# Nanobody variants against a Streptomyces NIPSNAP domain

This site on a NIPSNAP domain-containing protein from Streptomyces posed a problem of mixed chemistry. Its helices and strands set hydrophobic side chains beside charged groups and exposed backbone, which are costly to shield from water without a polar partner. All structures and binding effects described here were computational predictions, with no experimental measurement behind them.

Target sequence: MTENGTPKLPYTEGSVWSLQFIQVKPGATSKYLDHLRGTWTPLMEEAKRQGVLTGYRILMGPPSGADDWNVLLVVEVPNMSSLDGYGQKIAAIEAGIRNGEHPTGTAELRGVLGAKLVREITLH

Starting nanobody: QLQLVESGGGLVQAGGSMRLSCAASGTIIFWYMGWHRQAPGKQRELVAKILLDATKYDDSVKGRFTISRDNTKNTVYLQMNSLKVEDTAVYYCAAATLDGDDPIYWGQGTQVTVSS

Predicted starting complex, target first:
């Protein structure tokens, strides 16, 4: 317990991770990956170059059932304060890369089962 | 899995103001949150969207409507000023991700009626 009644945690907090759980529709995998390569990945790379985020991942695997994800989109930022101004920075990068155009038709390729914001921890 | 619940709609006279709220069942960080509206006989259209501190508005509402968010309440607001009869519609809260622009979660909608 801390002095003000807050529990002392058995871990140290690290990076903040955004997880987006994607279910690519049957037969649409190659098309969806091409879409990510042309739209999402350039945005993530420029955002990383500018220090807006520290990393990103595309994880792919077989679903464990019909209601499960098969692609996981991951974005890492170093801490919660990195979210100050994040939206404006992402919007500016999108405008520069896409000439103000947003990708369309993505819903025909995949569903989004959900998203989570999580914090990396290190046990001590 | 994200549930969205709108509130704040109703009847208002032209020139008046109204604030809509959208409460989310979980964190809305890294989501494009937005308001769409559907007038009778028309297709649903984007009104405003927000990603953290970045906003975008349909031209028909610029200067009159303001989208905002409250991070502690996981709530998105639409402040509507100088309302016109043509703003009459069902207003829907929506959520989308950065890998696409189509909303994947929708609220049930709230009616806004602007009388002359």
């Amino acid at each position: 317990m801390t002095e003000n009644g807050t529990p002392k945690l058995p871990y140290t907090e690290g990076s903040v991770w955004s997880l987006q759980f994607i279910q690519v529709k049957p037969g649409a995998t190659s098309k969806y990956l091409d879409h990510l390569r042309g739209t999402w990945t350039p945005l993530m790379e420029e955002a990383k170059r500018q220090g807006v985020l520290t990393g990103y991942r595309i994880l792919m695997g077989p679903p464990s059932g019909a209601d499960d994800w098969n692609v996981l989109l991951v974005v890492e930022v170093p801490n919660m304060s990195s979210l100050d101004g994040y939206g404006q920075k992402i919007a500016a990068i999108e405008a520069g890369i896409r000439n103000g155009e947003h990708p369309t038709g993505t819903a025909e390729l995949r569903g989004v089962l959900g998203a989570k914001l999580v914090r990396e921890i290190t046990l001590h | 899995q994200l549930q969205l619940v709108e509130s704040g709609g109703g009847l208002v006279q032209a020139g008046g103001s109204m604030r809509l709220s959208c409460a989310a069942s979980g964190t809305i960080i890294f989501w494009y949150m937005g308001w769409h509206r559907q007038a009778p006989g028309k297709q649903r259209e984007l009104v405003a969207k927000i990603l953290l501190d970045a906003t975008k508005y349909d031209d028909s509402v610029k200067g009159r409507f303001t989208i905002s968010r409250d991070n502690t309440k996981n709530t998105v607001y639409l402040q509507m000023n100088s309302l016109k009869v043509e703003d009459t519609a069902v207003y829907y809260c929506a959520a989308a991700t950065l890998d696409g622009d189509d909303p994947i979660y929708w609220g049930q909608g709230t009616q806004v009626t602007v009388s002359s």

Numbering ran sequentially along each chain and followed no antibody scheme.

## CDR1 beside the target strands

Binder mutation T27→F was predicted to improve binding and was kept. Threonine had only grazed target L117, whereas the larger ring packed against it, plausibly burying more hydrophobic surface. Binder I29 lost its packing on that leucine, and binder D99 gained a hydrogen bond to target Q20.

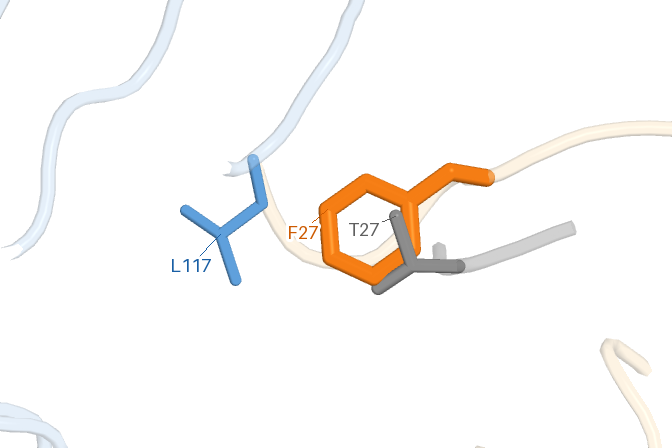
T27→F beside target L117, with the old side chain gray, the new one orange and target residues blue. Only one of the repeated predictions is pictured each time, with dashes for its possible hydrogen bonds; the description keeps to bonds found in a majority of the models.

## Polar positions in CDR3 and CDR2

D99→S in CDR3 ranked far worse than the best design so far and was dropped. The aspartate had formed a salt bridge with target R110, hydrogen-bonded to target Q20 and Y32, and rested against target W40 and L73. The variant could not be placed reliably, perhaps because short, neutral serine could not sustain that network.

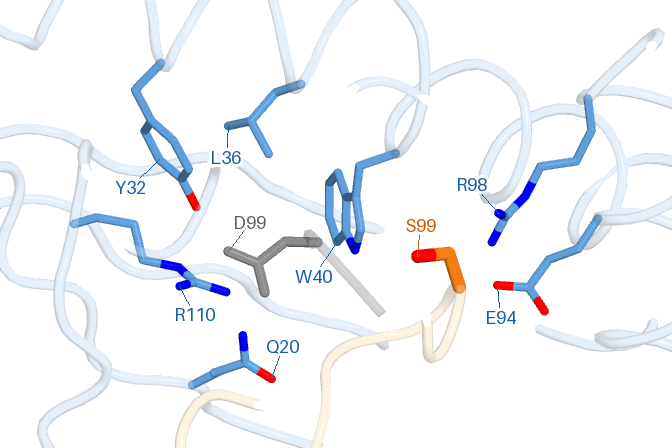
D99→S overlaid on the earlier pose, near target Q20, Y32, W40 and R110.

With T97→F, predicted affinity decreased sharply, so threonine stayed. It had fitted against target Q20 and V112 while hydrogen-bonding to target R110. No dependable pose emerged for phenylalanine, which lacks the hydroxyl and may have been too bulky.

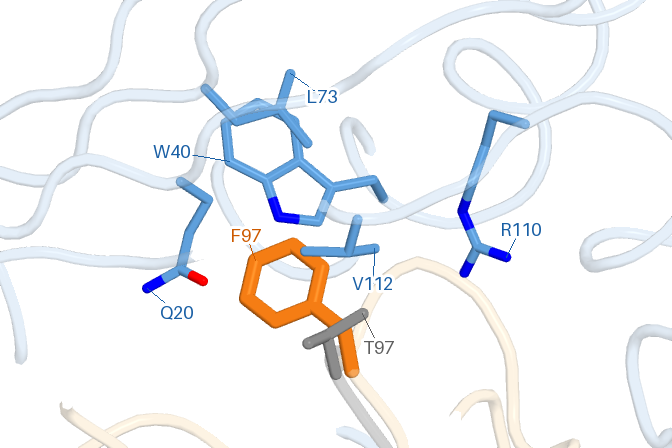
T97→F among target Q20, W40, L73, R110 and V112.

The D53→Y/D102→Y design was far inferior by the score and was set aside. In CDR2, D53 had touched target G85 and Q88 and hydrogen-bonded to the backbone of target G87 and Q88. Binder D102 had merely brushed target G105, T106 and A107. The new binding mode was uncertain, and neither tyrosine could be blamed individually.

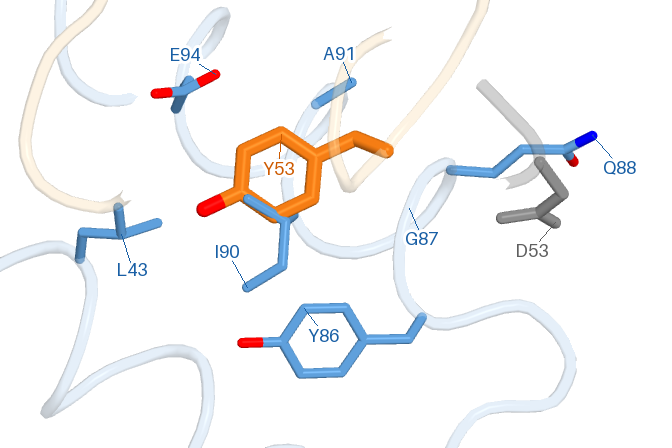
D53→Y overlaid on the earlier pose, near target Y86, G87 and Q88.

T97→V was predicted to bind much more weakly and was rejected. Valine is about the size of threonine but cannot make its hydrogen bond to target R110. Although the pose was unresolved, this result and the phenylalanine one together suggested that the hydroxyl mattered.

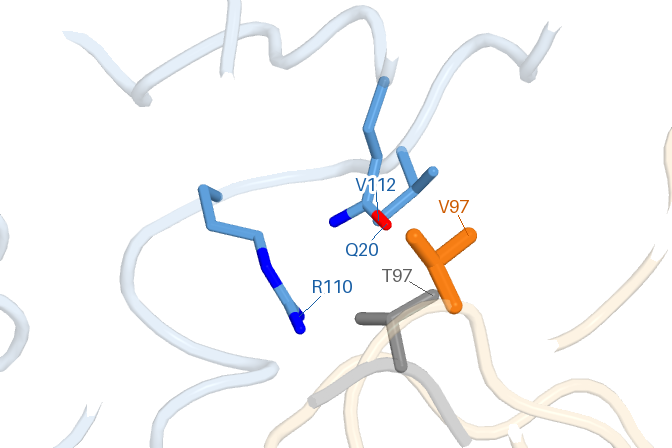
T97→V overlaid on the earlier pose, with target Q20, R110 and V112.

## Nonpolar side chains in CDR1 and CDR3

F30→L/I104→V ranked better and became the best design so far. Binder L30 retained the contacts with target L83, Y86 and L117 while giving up target S18, and binder V104 still met target V112. Binder D53 added packing on target G87. Smaller hydrophobic groups may have let the loops settle more comfortably, but the mutations were not tested apart.

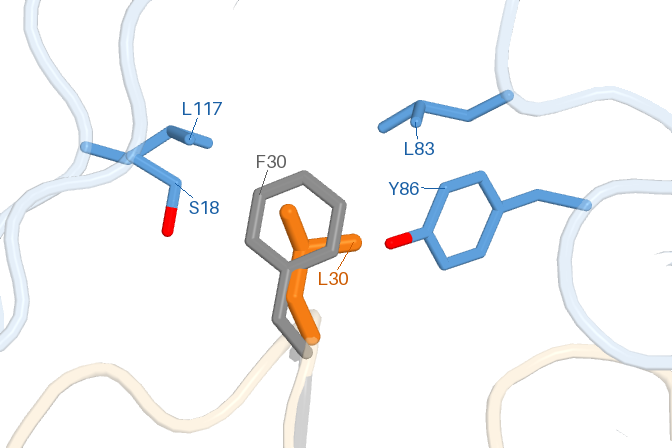
F30→L with target S18, L83, Y86 and L117.

L98→F was predicted to impair binding severely, and leucine was retained. It had nestled against target L43 and I90. The variant had no trustworthy pose, and a rigid ring may simply have fitted poorly between those aliphatic side chains.

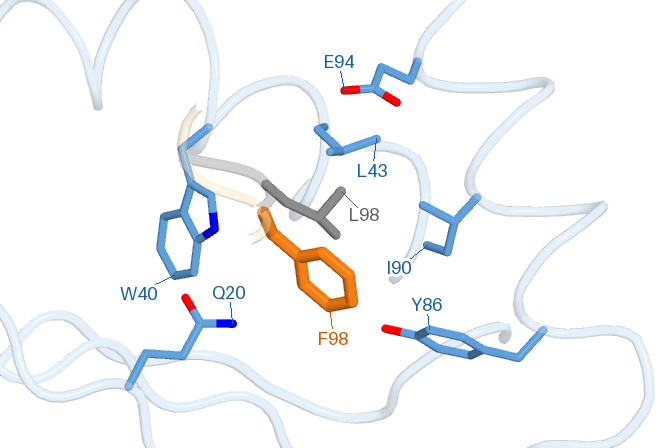
L98→F near target W40, L43, Y86 and I90.

P103→F ranked far worse and was discarded. Proline had only skimmed target A107, and phenylalanine found no lasting partner. Binder D53 lost its packing on target G87 and its backbone hydrogen bond to target Q88, while binder D102 lost its bond to the backbone of target T106. These indirect losses suggested that proline helped to shape CDR3.

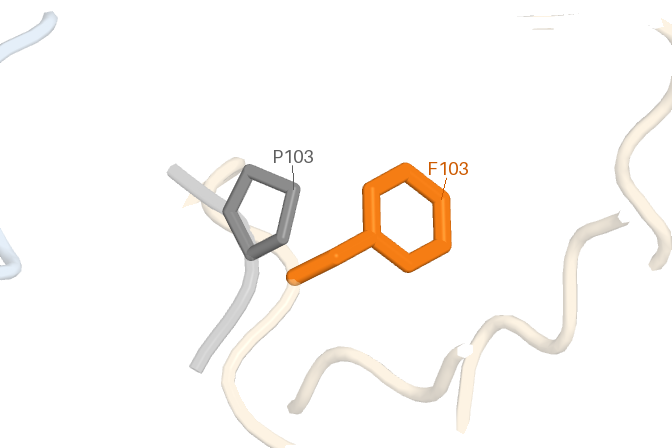
P103→F, with no target residue near enough to be drawn.

## Aspartates facing the target helices and loop

Predicted affinity decreased greatly with D53→W/D99→T, which was not kept. The pair removed both the carboxylate that bonded to the backbone of target G87 and Q88 and the one paired with target R110. Either loss might explain the result, and no reliable complex was obtained.

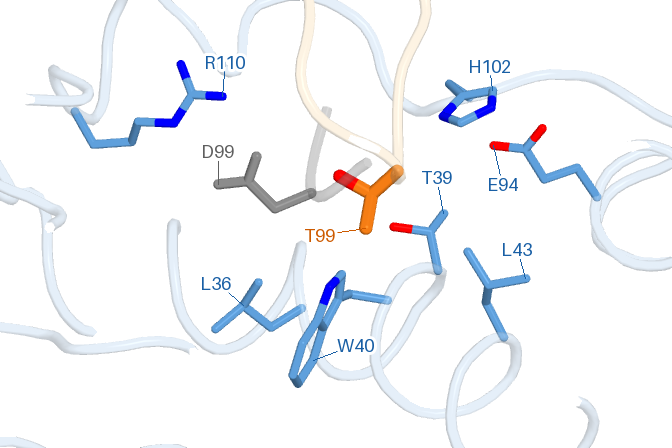
D99→T overlaid on the earlier pose, near target L36, W40 and R110.

D102→E left predicted binding about the same, so the best design so far stood. Aspartate's hydrogen bonds to the backbone of target G105 and T106 gave way to packing on target A107. Binder Y105 gained contact with target V112 and a hydrogen bond to the backbone of target L113, possibly balancing the exchange.

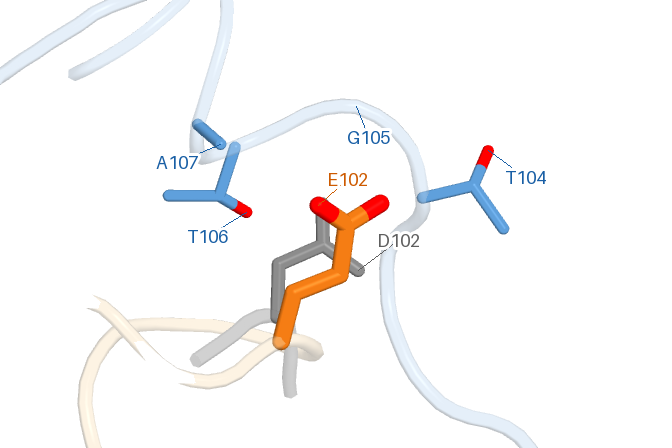
D102→E alongside target T104, G105, T106 and A107.

G100→S/D101→T/D102→H was predicted to bind far more weakly and went no further. Binder G100 had lain lightly against target T106 and R110, binder D101 had packed on target H102, and binder D102 had bonded to the target backbone. Losing a flexible glycine or two negative charges could have mattered, but the uncertain pose left this open.

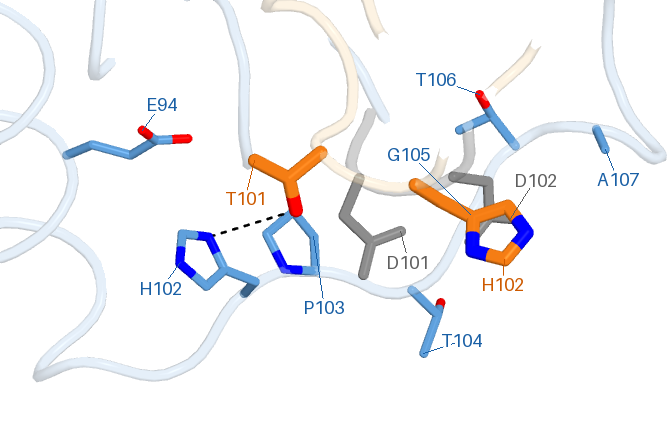
D101→T and D102→H near the target stretch from H102 to A107.

## CDR1 and the contacts along the helices

Binder mutation Y32→F was far inferior by the score and was dropped. Tyrosine had both packed on and hydrogen-bonded to target E94, whereas phenylalanine held no steady contact. Binder L30 lost target Y86 and binder L51 lost target G87 and I90, although binder D102 gained packing on target G105. The hydroxyl probably helped to seat the surrounding loops.

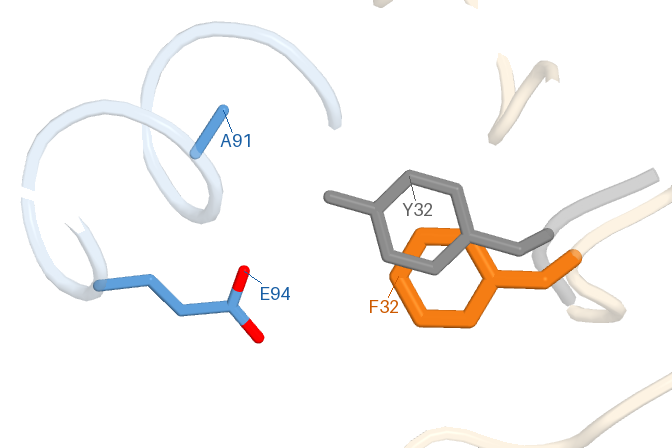
Binder Y32→F beside target A91 and E94.

I29→A/D53→W/D99→Y ranked much worse and was rejected. Binder I29 had made only a marginal contact with target L117, while the aspartates had engaged target G87, Q88 and R110. No convincing pose was found. The outcome matched earlier replacements of those aspartates without isolating a cause.

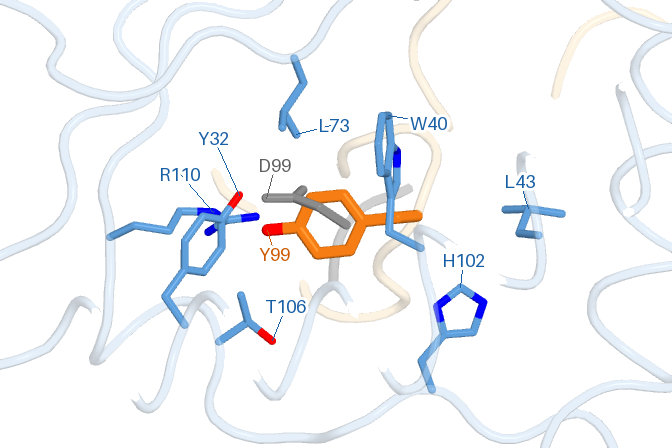
D99→Y overlaid on the earlier pose, among target Y32, W40, L73 and R110.

D99→W alone was predicted to impair binding greatly, so aspartate remained. An indole could not replace the salt bridge to target R110, and its placement was unclear. Since small serine and large tryptophan both fared poorly, the position appeared to need a carboxylate despite the nearby hydrophobic target residues W40 and L73.

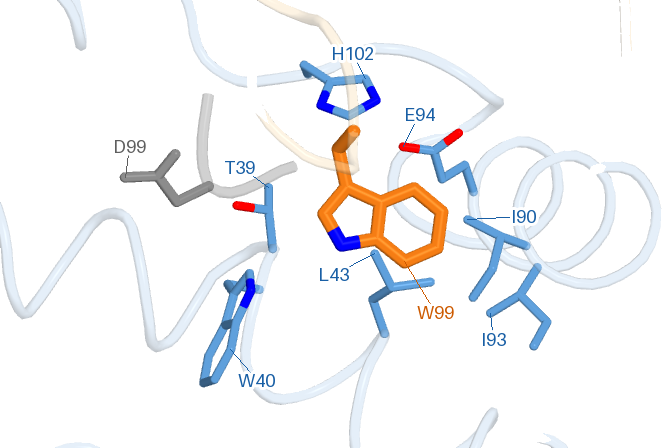
D99→W overlaid on the earlier pose, near target W40, L43, I90 and E94.

The F27→T/Y32→W/D102→E design was predicted to bind more tightly and became the best design so far. Binder W32 kept a hydrogen bond to target E94, presumably through its indole NH, and packed on target A91. Binder F27 had by then no persistent contact, nor did the restored threonine. Binder E102 only brushed target G105, T106 and A107, giving up aspartate's hydrogen bonds. Tryptophan offered a plausible explanation, but no design tested it alone.

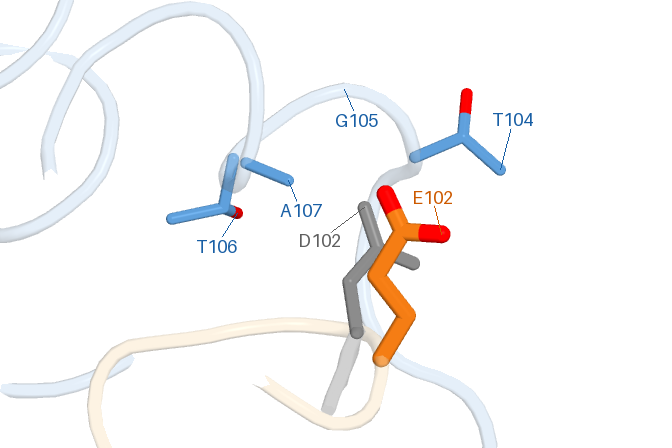
D102→E with target T104, G105, T106 and A107.

## The CDR3 flank and the CDR2 turn

D101→L/V104→W/Y105→M ranked worse and was not carried forward. Binder D101's packing on target H102 and T104 became glancing contact with target H35 and P103. Binder V104 had packed on target V112 and binder Y105 had bonded to its backbone, but neither replacement engaged steadily. Binder D99 exchanged its bond to target Q20 for a backbone hydrogen bond to target H35, and binder D53 and L98 lost packing on target G87 and L43, respectively. The cost seemed to be spread across the interface.

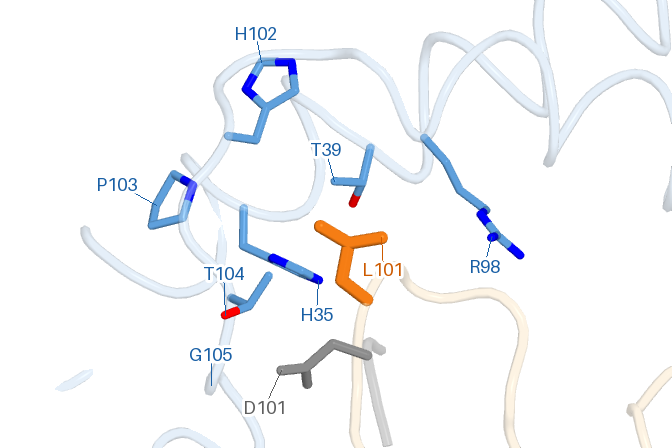
D101→L near target H35, H102, P103 and T104.

With D53→S, predicted affinity decreased, and aspartate was kept. Serine scarcely reached target Q88 and lost the hydrogen bonds to target G87 and Q88, suggesting that a carboxylate suited this backbone better than a short hydroxyl. Binder W31 also lost contact with target V112, while the backbone of binder G100 gained a hydrogen bond to target R98.

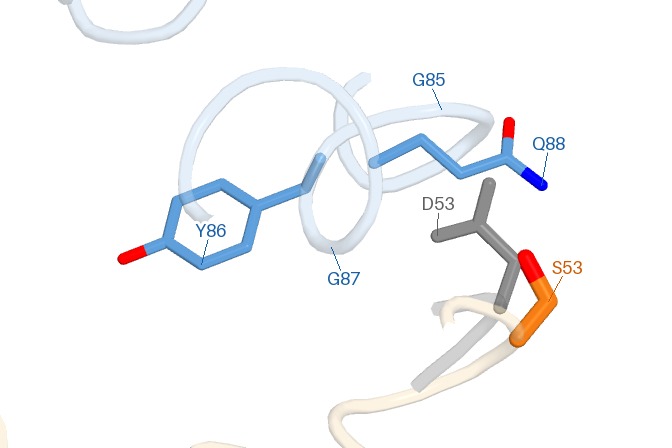
D53→S beside target G85, Y86, G87 and Q88.

## The whole interface

The overall best design came from F27→T/Y32→W/D102→E and differed from the start by F30→L/Y32→W/D102→E/I104→V. It ranked far better than the start, with moderate confidence in its predicted interface.

Final sequence: QLQLVESGGGLVQAGGSMRLSCAASGTIILWWMGWHRQAPGKQRELVAKILLDATKYDDSVKGRFTISRDNTKNTVYLQMNSLKVEDTAVYYCAAATLDGDEPVYWGQGTQVTVSS

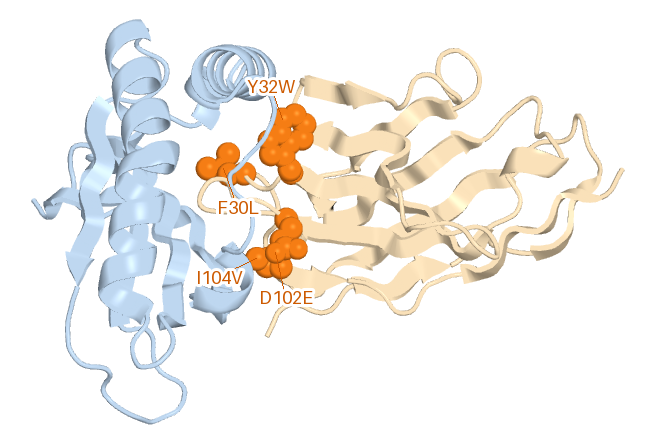
The final complex, with the target pale blue, the binder pale orange and side chains that differ from the start as orange spheres.

The predictions favored a set of polar anchors on the binder: aspartate at 99 and threonine at 97 for target R110, aspartate at 53 for the backbone of target G87 and Q88, and an aromatic hydrogen-bond donor at 32 for target E94. Around these, they favored modest aliphatic side chains, with leucine at 30 against target L83 and Y86, leucine at 98 against target L43 and I90, and valine at 104 against target V112. Proline was preferred to phenylalanine at binder position 103, and either acidic residue was tolerated at 102. They argued against stripping the anchors of their polar groups or placing bulky rings at binder positions 97 to 99.